# Mutating a nanobody against a Rothia repeat protein

The target is a tetratricopeptide repeat protein from Rothia, possibly a single domain of it.

Target sequence: MTEPNKPLEQMTAQERLDLGISYLGESRFDKAIGALSSIRREEADPETYAQAQLNLGAAYYAQSELDQSIEALSSIRREEADPETYADAQFNLGAAYAKSGKREQS

Starting nanobody, numbered sequentially along the chain: EVQLVESGGGLVRAGGSLRLSCAASLRTSSDTTIIVGWFRQDPGKEREFVAAIIWSSGSTSYPDSVKGRFTISKDNARNAVYLQMNNLKPEDTAVYYCAVKVFDSRRGPWKLYWGQGTQVTVSS

A model of the two together, with the target as the first chain:
């Protein structure tokens, strides 16, 4: 079980990303959201922020918070993300739309 | 670990149809979330999302550019996904890639796997 040894505010953006990903792997979605949402665009390398939003979207998706999942995933800018990260974000965004639009004859 | 094999590409006239297939070797537990999709790419451009299907529910999603013309479907018994492409247009010309995203809640972050691609060419 992931247990951080210092508070989030003492962590770098990369440390918060790693922590959030660890929480996701343990299905601790509330904690993942807390760590990932604490990463601000202006305080992180662009790719680190993109991965934070990608994983934040995944956490929201897992909780069926589809509007928030779509918002996080849509915030990823093509120029900020590695091509693989951007493609991954588009894939997750499509999945979030599929789940939210189920009644539309998906 | 995951292997994806696309087939069904080819040359077709505008207004025609093609059906792409993606055979997947998936060795995942029932706790695994699986999302399968199709992307397409022209040389020198980035990959464009085309369709996704959530394996467990069968729910699908499409961008406006293909909505109403393309249909993604699955075959559980064959571990296969299909893309039926109708009313094809020259702008649909691209290499089409099958993609699978696997999430195991006990194993860490989601992994994205790509196939090798199959060429679709739509002539005027």
């Amino acid at each position: 079980m992931t247990e951080p040894n210092k508070p989030l505010e003492q962590m770098t953006a990369q440390e918060r990303l790693d922590l959030g990903i660890s929480y996701l792997g343990e299905s601790r979605f509330d904690k993942a959201i807390g760590a990932l949402s604490s990463i601000r665009r202006e305080e992180a390398d662009p790719e680190t922020y993109a991965q934070a939003q990608l994983n934040l979207g995944a956490a929201y998706y897992a909780q069926s918070e589809l509007d928030q999942s779509i918002e996080a995933l849509s915030s990823i800018r093509r120029e900020e993300a590695d091509p693989e990260t951007y493609a991954d974000a588009q894939f997750n965004l499509g999945a979030a739309y599929a789940k939210s639009g189920k009644r539309e004859q998906s | 670990e995951v292997q994806l094999v696309e087939s069904g590409g080819g040359l077709v006239r505008a207004g025609g149809s093609l059906r792409l297939s993606c055979a997947a070797s998936l060795r995942t537990s029932s706790d695994t979330t699986i999302i399968v999709g199709w992307f397409r790419q022209d040389p020198g451009k980035e990959r464009e999302f085309v369709a996704a299907i959530i394996w467990s529910s069968g729910s699908t999603s499409y961008p406006d550019s293909v909505k109403g013309r393309f249909t993604i479907s699955k075959d559980n018994a064959r571990n296969a996904v299909y893309l039926q492409m109708n009313n094809l247009k020259p702008e649909d010309t691209a290499v089409y890639y099958c993609a699978v995203k696997v999430f195991d809640s006990r194993r860490g972050p989601w992994k994205l796997y790509w196939g090798q691609g199959t060429q679709v060419t739509v002539s005027s």

All structures and binding changes here are computational predictions, not experimental observations.

## 1. R107A

Problem: Should R107A, in CDR3, be considered a gain-of-binding mutant?

Solution: No, predicted binding is neutral. R107 only grazes target G25, so alanine has little to lose. Binder S105 gains a backbone hydrogen bond to target S27, but the starting design remains the current lead.

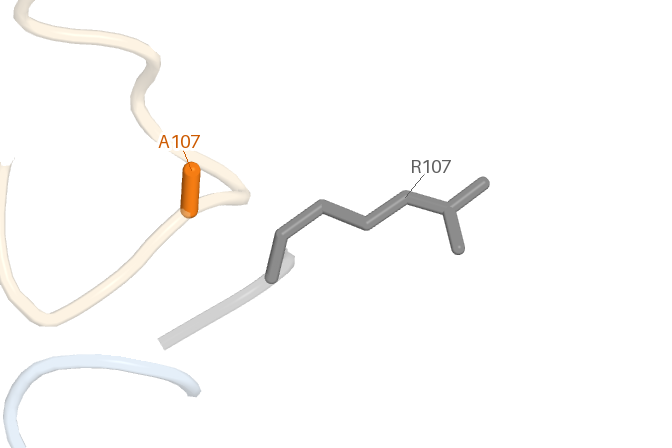
R107A, with no target residue near enough to draw; close-ups show the old side chain in gray, the new in orange and target residues in blue. Here and below, any dashes link polar atoms that lie close in one sampled model; the text counts only contacts that most of the models share.

## 2. S61Y

Problem: What does S61Y, in CDR2, do to the interaction?

Solution: Nothing notable; the modelled interaction holds. Serine hydrogen-bonds to the backbone of target G94 and touches G94 and A98. Tyrosine gives up that bond and lies against G94, Y97 and E104, while binder W110 gains target F29 and A62. Gains and losses may cancel, and the mutation is not kept.

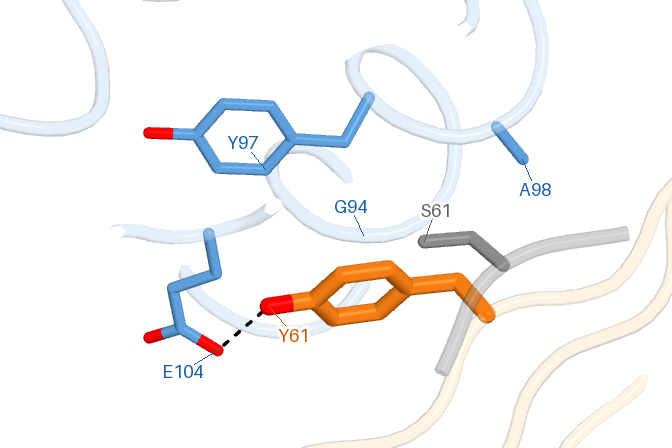
S61Y with target G94, Y97, A98 and E104.

## 3. K101E

Problem: After K101E, in CDR3, does the binder attach better?

Solution: No, it is predicted to attach less well. Lysine forms a salt bridge with target D88, hydrogen-bonds to N92 and rests against F91 and N92. The mutant cannot be placed reliably, but a negative charge facing D88 is probably repelled. Lysine stays.

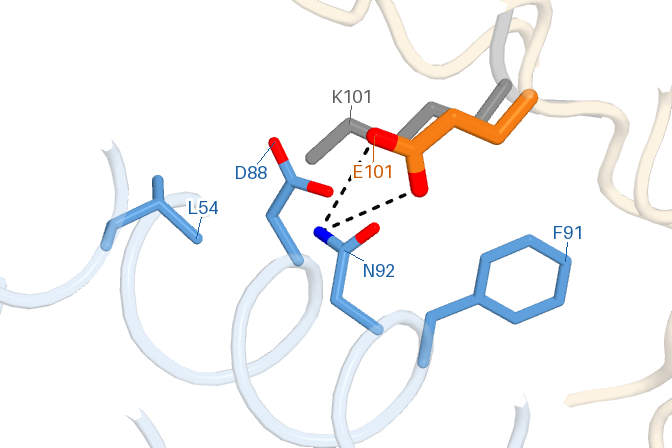
K101E with target L54, D88, F91 and N92.

## 4. K101H

Problem: What is the binding outcome of K101H?

Solution: A predicted reduction, again with an uncertain binding position. Histidine can form hydrogen bonds, but it is shorter than lysine and mostly uncharged, so it likely cannot replace the salt bridge to target D88. The current lead stands.

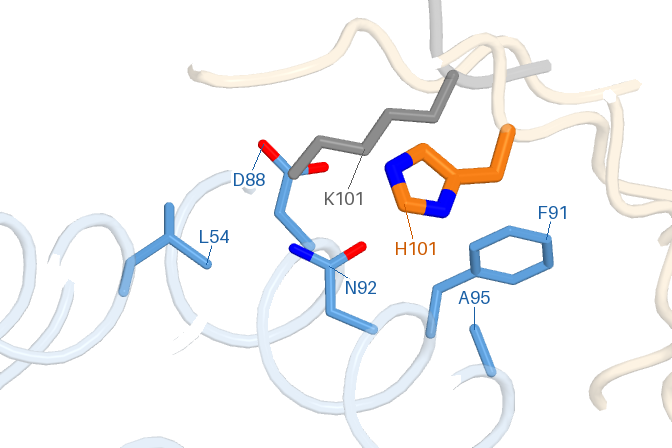
K101H with target L54, D88, F91, N92 and A95.

## 5. V36M

Problem: What consequence would you predict for target engagement from V36M, in CDR1?

Solution: Probably stronger engagement. Valine and methionine both merely brush target F91, so direct contact does not explain it. Binder A99 now meets F91 and binder W114 leans on target E84, which suggests an indirect adjustment of the binding face. This mutant becomes the current lead.

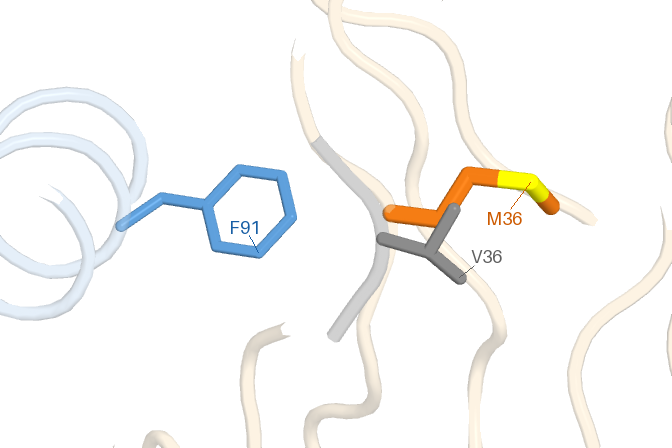
V36M with target F91.

## 6. K101M

Problem: Does K101M count as a gain-of-binding mutant?

Solution: No, it loses a great deal of predicted binding, and no dependable complex emerges. Methionine is long and flexible like lysine, but lacks the charged tip that binds target D88 and N92. Shape alone seems insufficient, and the mutation is dropped.

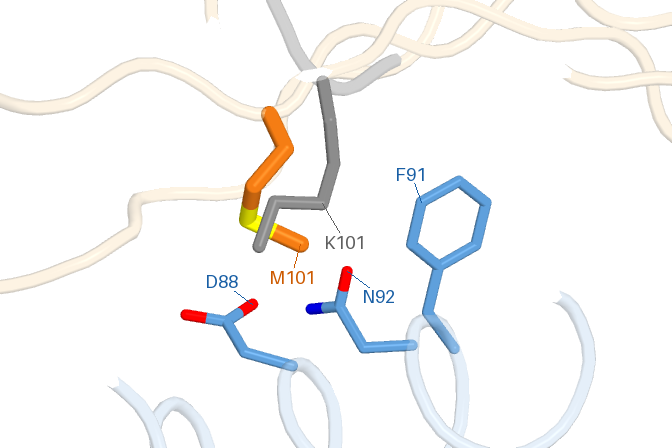
K101M with target D88, F91 and N92.

## 7. W110L

Problem: What does W110L, in CDR3, do to the interaction?

Solution: It loosens the modelled interaction sharply. Tryptophan lies against target A58 and Y61, whereas the mutant has no trustworthy placement. Leucine is also hydrophobic, but is probably too small to cover this helical surface. Tryptophan stays.

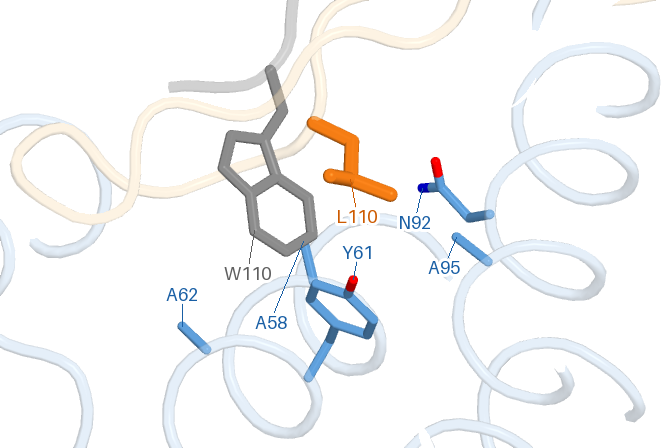
W110L with target A58, Y61, A62, N92 and A95.

## 8. L112F

Problem: Does the binder attach better with L112F, in CDR3?

Solution: No, it is expected to attach far less well. Leucine fits against target D88 and F91, the same residues that binder K101 uses. The mutant's position is unresolved, though a rigid ring may crowd this spot. The current lead is unchanged.

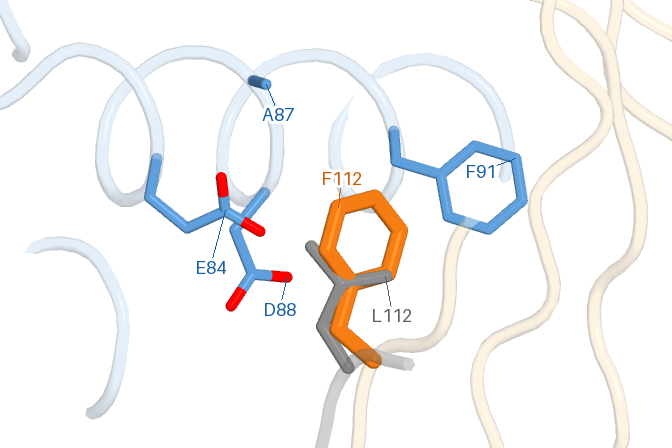
L112F with target E84, A87, D88 and F91.

## 9. L112Y

Problem: And what is the binding outcome of L112Y?

Solution: A large predicted reduction, also without a reliable complex. Tyrosine's hydroxyl could in principle bond to target D88, yet it brings no rescue. Both aromatic results suggest a space suited to leucine's smaller, branched shape, so leucine stays.

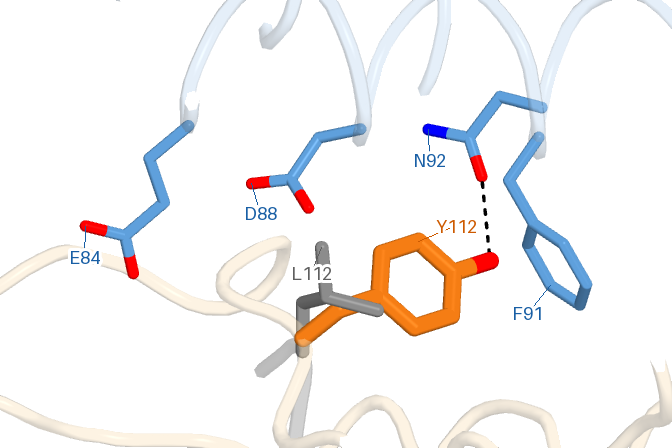
L112Y with target E84, D88, F91 and N92.

## 10. S61Y with M36 present

Problem: What should S61Y do to engagement now that the current lead carries V36M?

Solution: Probably weaken it. Tyrosine again trades the bond to target G94's backbone for contact with Y97 and E104. It also hydrogen-bonds to E104, and binder W110 reaches target N92. These contacts do not explain why a previously neutral swap now costs something. Serine stays.

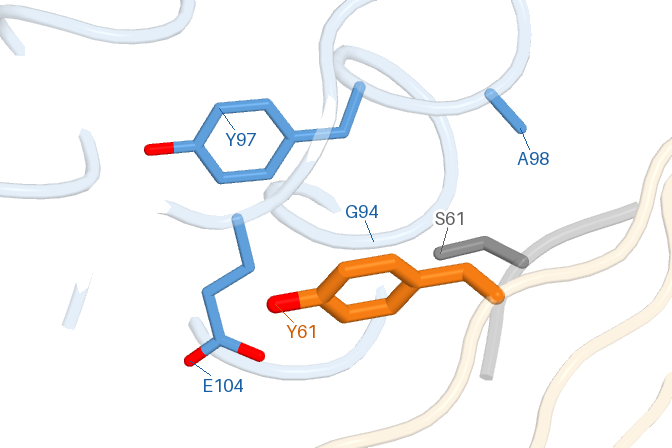
S61Y with target G94, Y97, A98 and E104.

## 11. P109R

Problem: Should we call P109R, in CDR3, a gain-of-binding mutant?

Solution: No, predicted binding falls steeply, leaving the placement in doubt. Proline only skims target L24 and G25, but its ring restrains the backbone. Arginine may both relax the loop and bring charged bulk to a nonpolar patch. It is not kept.

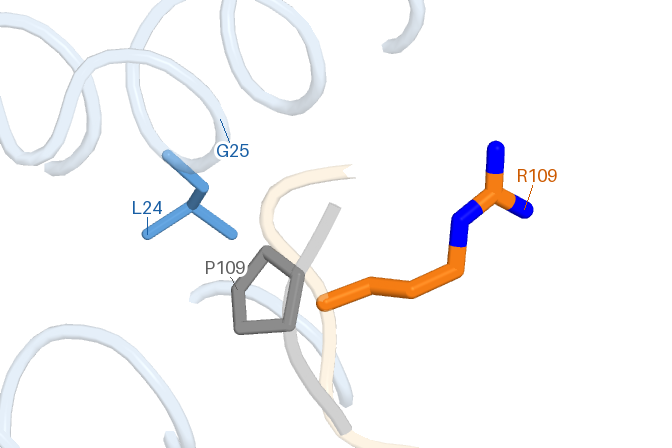
P109R with target L24 and G25.

## 12. P109G

Problem: What does P109G do to the interaction?

Solution: It loosens it in the model. Glycine loses even proline's light touch on target L24 and G25. Since it adds no bulk, crowding cannot be the whole story here, and proline's rigidity probably matters. Proline stays.

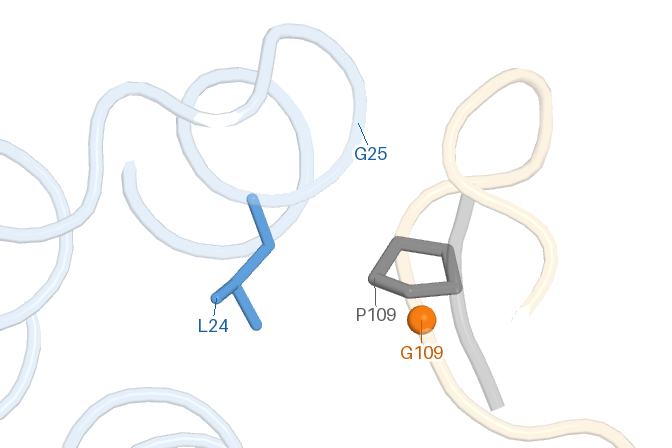
P109G with target L24 and G25.

## 13. D31S

Problem: After D31S, in CDR1, does the binder attach better?

Solution: No, it is predicted to attach less well. Neither aspartate nor serine keeps in touch with the target, so the contacts offer no explanation. The current lead stands.

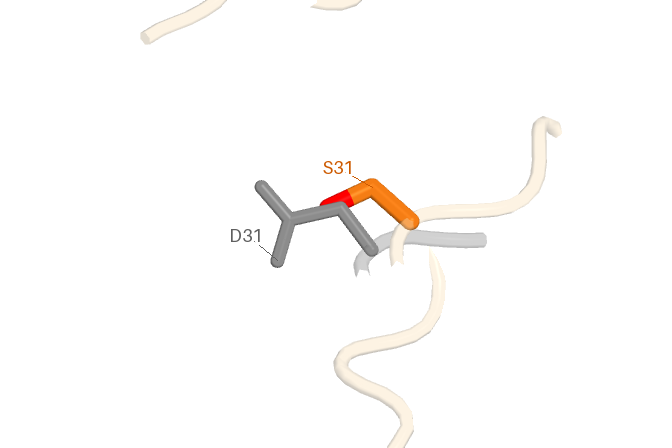
D31S, with no target residue near enough to draw.

## 14. T33E

Problem: What is the binding outcome of T33E, in CDR1?

Solution: A large predicted improvement. Threonine makes no lasting contact, but the longer, negative glutamate forms a salt bridge with target K99 and both touches and hydrogen-bonds to target Y61. That chemical match plausibly drives the gain.

The interface also rearranges. Binder F103 settles against target Y61, and the backbones of binder R106 and G108 bond to target S27 and the L24 backbone, respectively. Binder A52 leaves target F91, W110 leaves target Y61, and W114 loses its hydrogen bond to target E84. This mutant becomes the current lead.

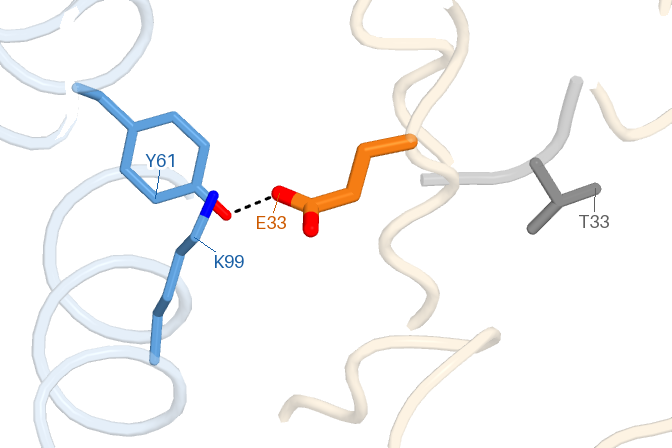
T33E with target Y61 and K99, the old binder laid onto the new pose.

## 15. K101M with E33 present

Problem: What would you predict for engagement if K101M is made in this new lead?

Solution: Probably much weaker engagement. Methionine keeps contact with target F91 and N92 but loses the D88 salt bridge and N92 hydrogen bond. Binder S105 gains a backbone bond to target S27, while binder E46, G108 and W110 lose their links to target P83, G25 and F29, respectively. As with every substitution here, the missing positive charge is the likely cause. Lysine stays.

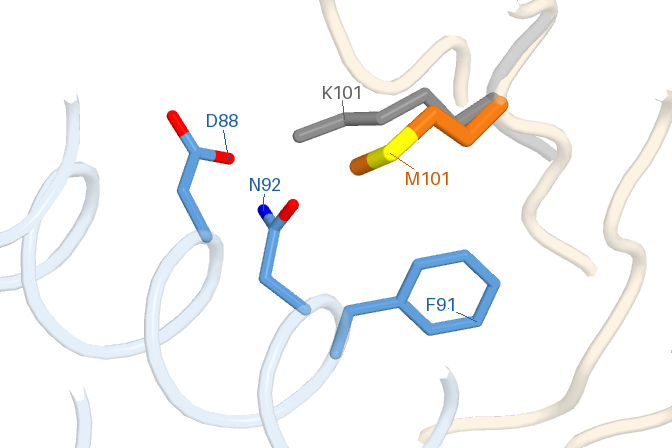
K101M with target D88, F91 and N92.

## 16. R107T

Problem: Is R107T a gain-of-binding mutant?

Solution: No, it loses predicted binding. Arginine now brushes target L24, G25, S27 and F29, whereas threonine holds none of them. The backbone bonds from binder R106 to S27 and G108 to L24 vanish, as does W110's contact with F29. New links from binder A52, S61 and W114 to target F91, E104 and E84 apparently do not compensate. Alanine was tolerated earlier, so arginine may support the loop only in its newer arrangement. It stays.

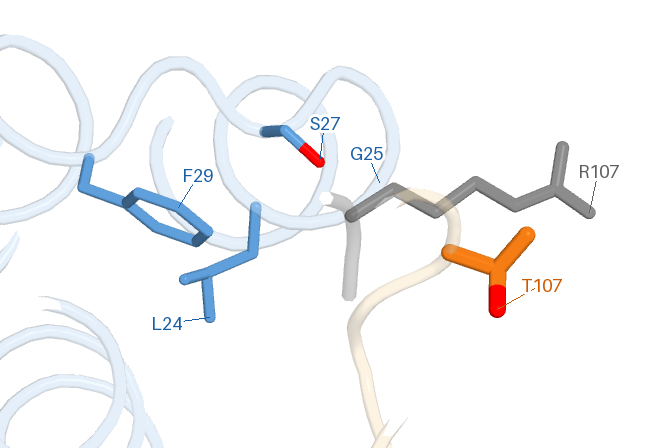
R107T with target L24, G25, S27 and F29.

## 17. S105L

Problem: What does S105L, in CDR3, do to the interaction?

Solution: Nothing notable; the predicted interaction holds. Serine grazes target F29, while leucine rests on A62. This small hydrophobic contact seems to add little, and the current lead is retained.

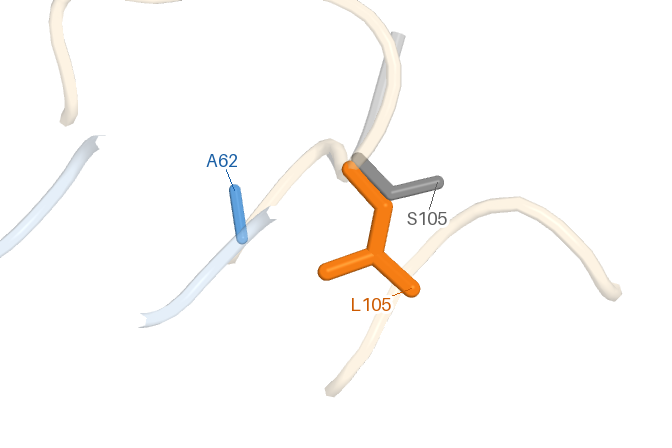
S105L with target A62.

## 18. W110Y

Problem: Does the binder attach better after W110Y?

Solution: No, it is expected to attach less well. Tryptophan now spans target L24, F29, A58 and A62, while tyrosine finds no stable contact. Binder R106 and G108 lose their backbone bonds to target S27 and L24, although S105 gains one to S27. Like leucine, tyrosine seems unable to replace the broad double ring, and it is dropped.

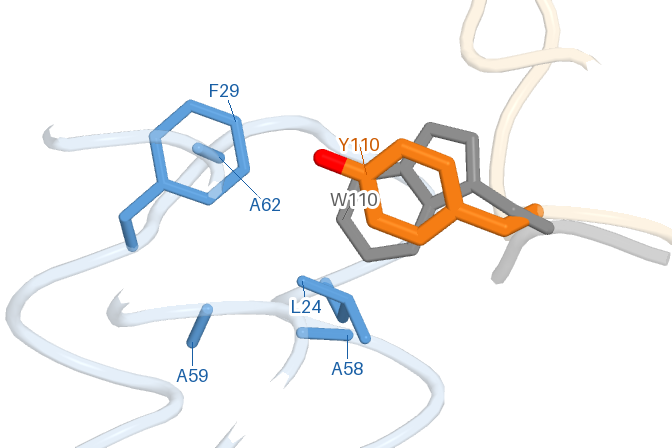
W110Y with target L24, F29, A58, A59 and A62.

## 19. P109L

Problem: What is the binding outcome of P109L?

Solution: A large predicted reduction. Proline now rests on target I21, whereas leucine sits against G25. Binder G108 loses its bonds to the backbone of target L24 and G25, and binder W110 shifts from L24 to target Y61. Together with arginine and glycine, this suggests that proline shapes the loop for its neighbors. Proline stays.

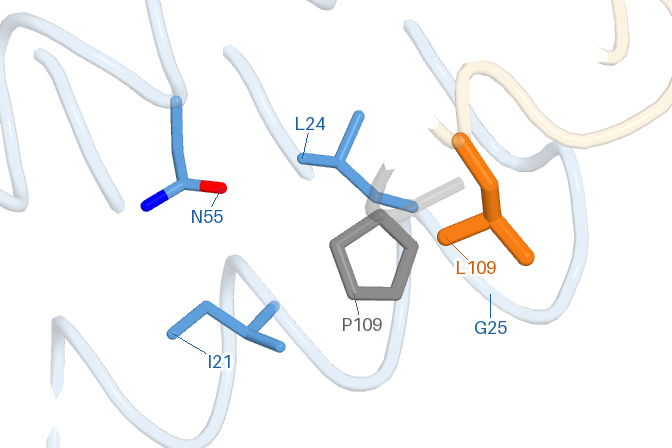
P109L with target I21, L24, G25 and N55.

## What this target wants

The best design is mutant 14, which carries V36M and T33E. It has a confidently modelled interface and is predicted to bind far better than the start.

Final sequence: EVQLVESGGGLVRAGGSLRLSCAASLRTSSDTEIIMGWFRQDPGKEREFVAAIIWSSGSTSYPDSVKGRFTISKDNARNAVYLQMNNLKPEDTAVYYCAVKVFDSRRGPWKLYWGQGTQVTVSS

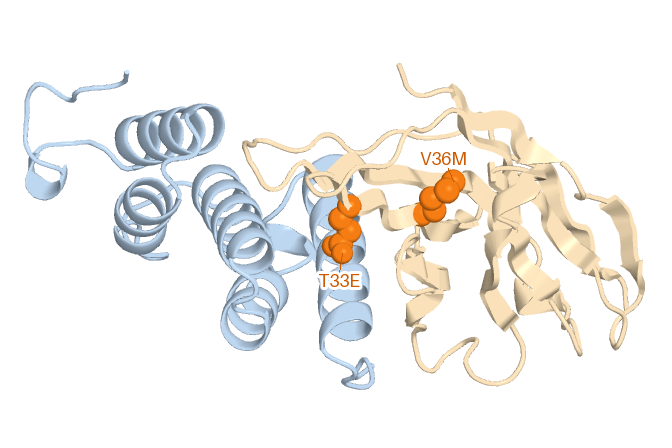
The final complex, with the target in pale blue, the binder in pale orange and the side chains that differ from the start as orange spheres.

The predictions favor complementary charges: binder K101 for target D88 and N92, and binder E33 for target K99 and Y61. Binder E46 also pairs with target R78, though it was never varied.

They favor a hydrophobic surround for target F91, supplied by binder I35, F39, F49, A99 and L112. Of these only L112 was tested, and leucine is preferred to aromatic rings. Methionine at binder position 36 appears to help indirectly.

In CDR3, they favor the broad W110 against target L24, F29, A58 and A62, with P109 and R107 apparently supporting backbone bonds to target L24, G25 and S27. Binder position 105 tolerates leucine, while tyrosine at 61 is neutral at best beside the small serine that bonds to target G94.

The predictions argue against removing the positive charge at binder position 101, shrinking W110, placing a ring at 112 or replacing P109. Even a residue without steady target contact, such as binder D31, is not necessarily free to change.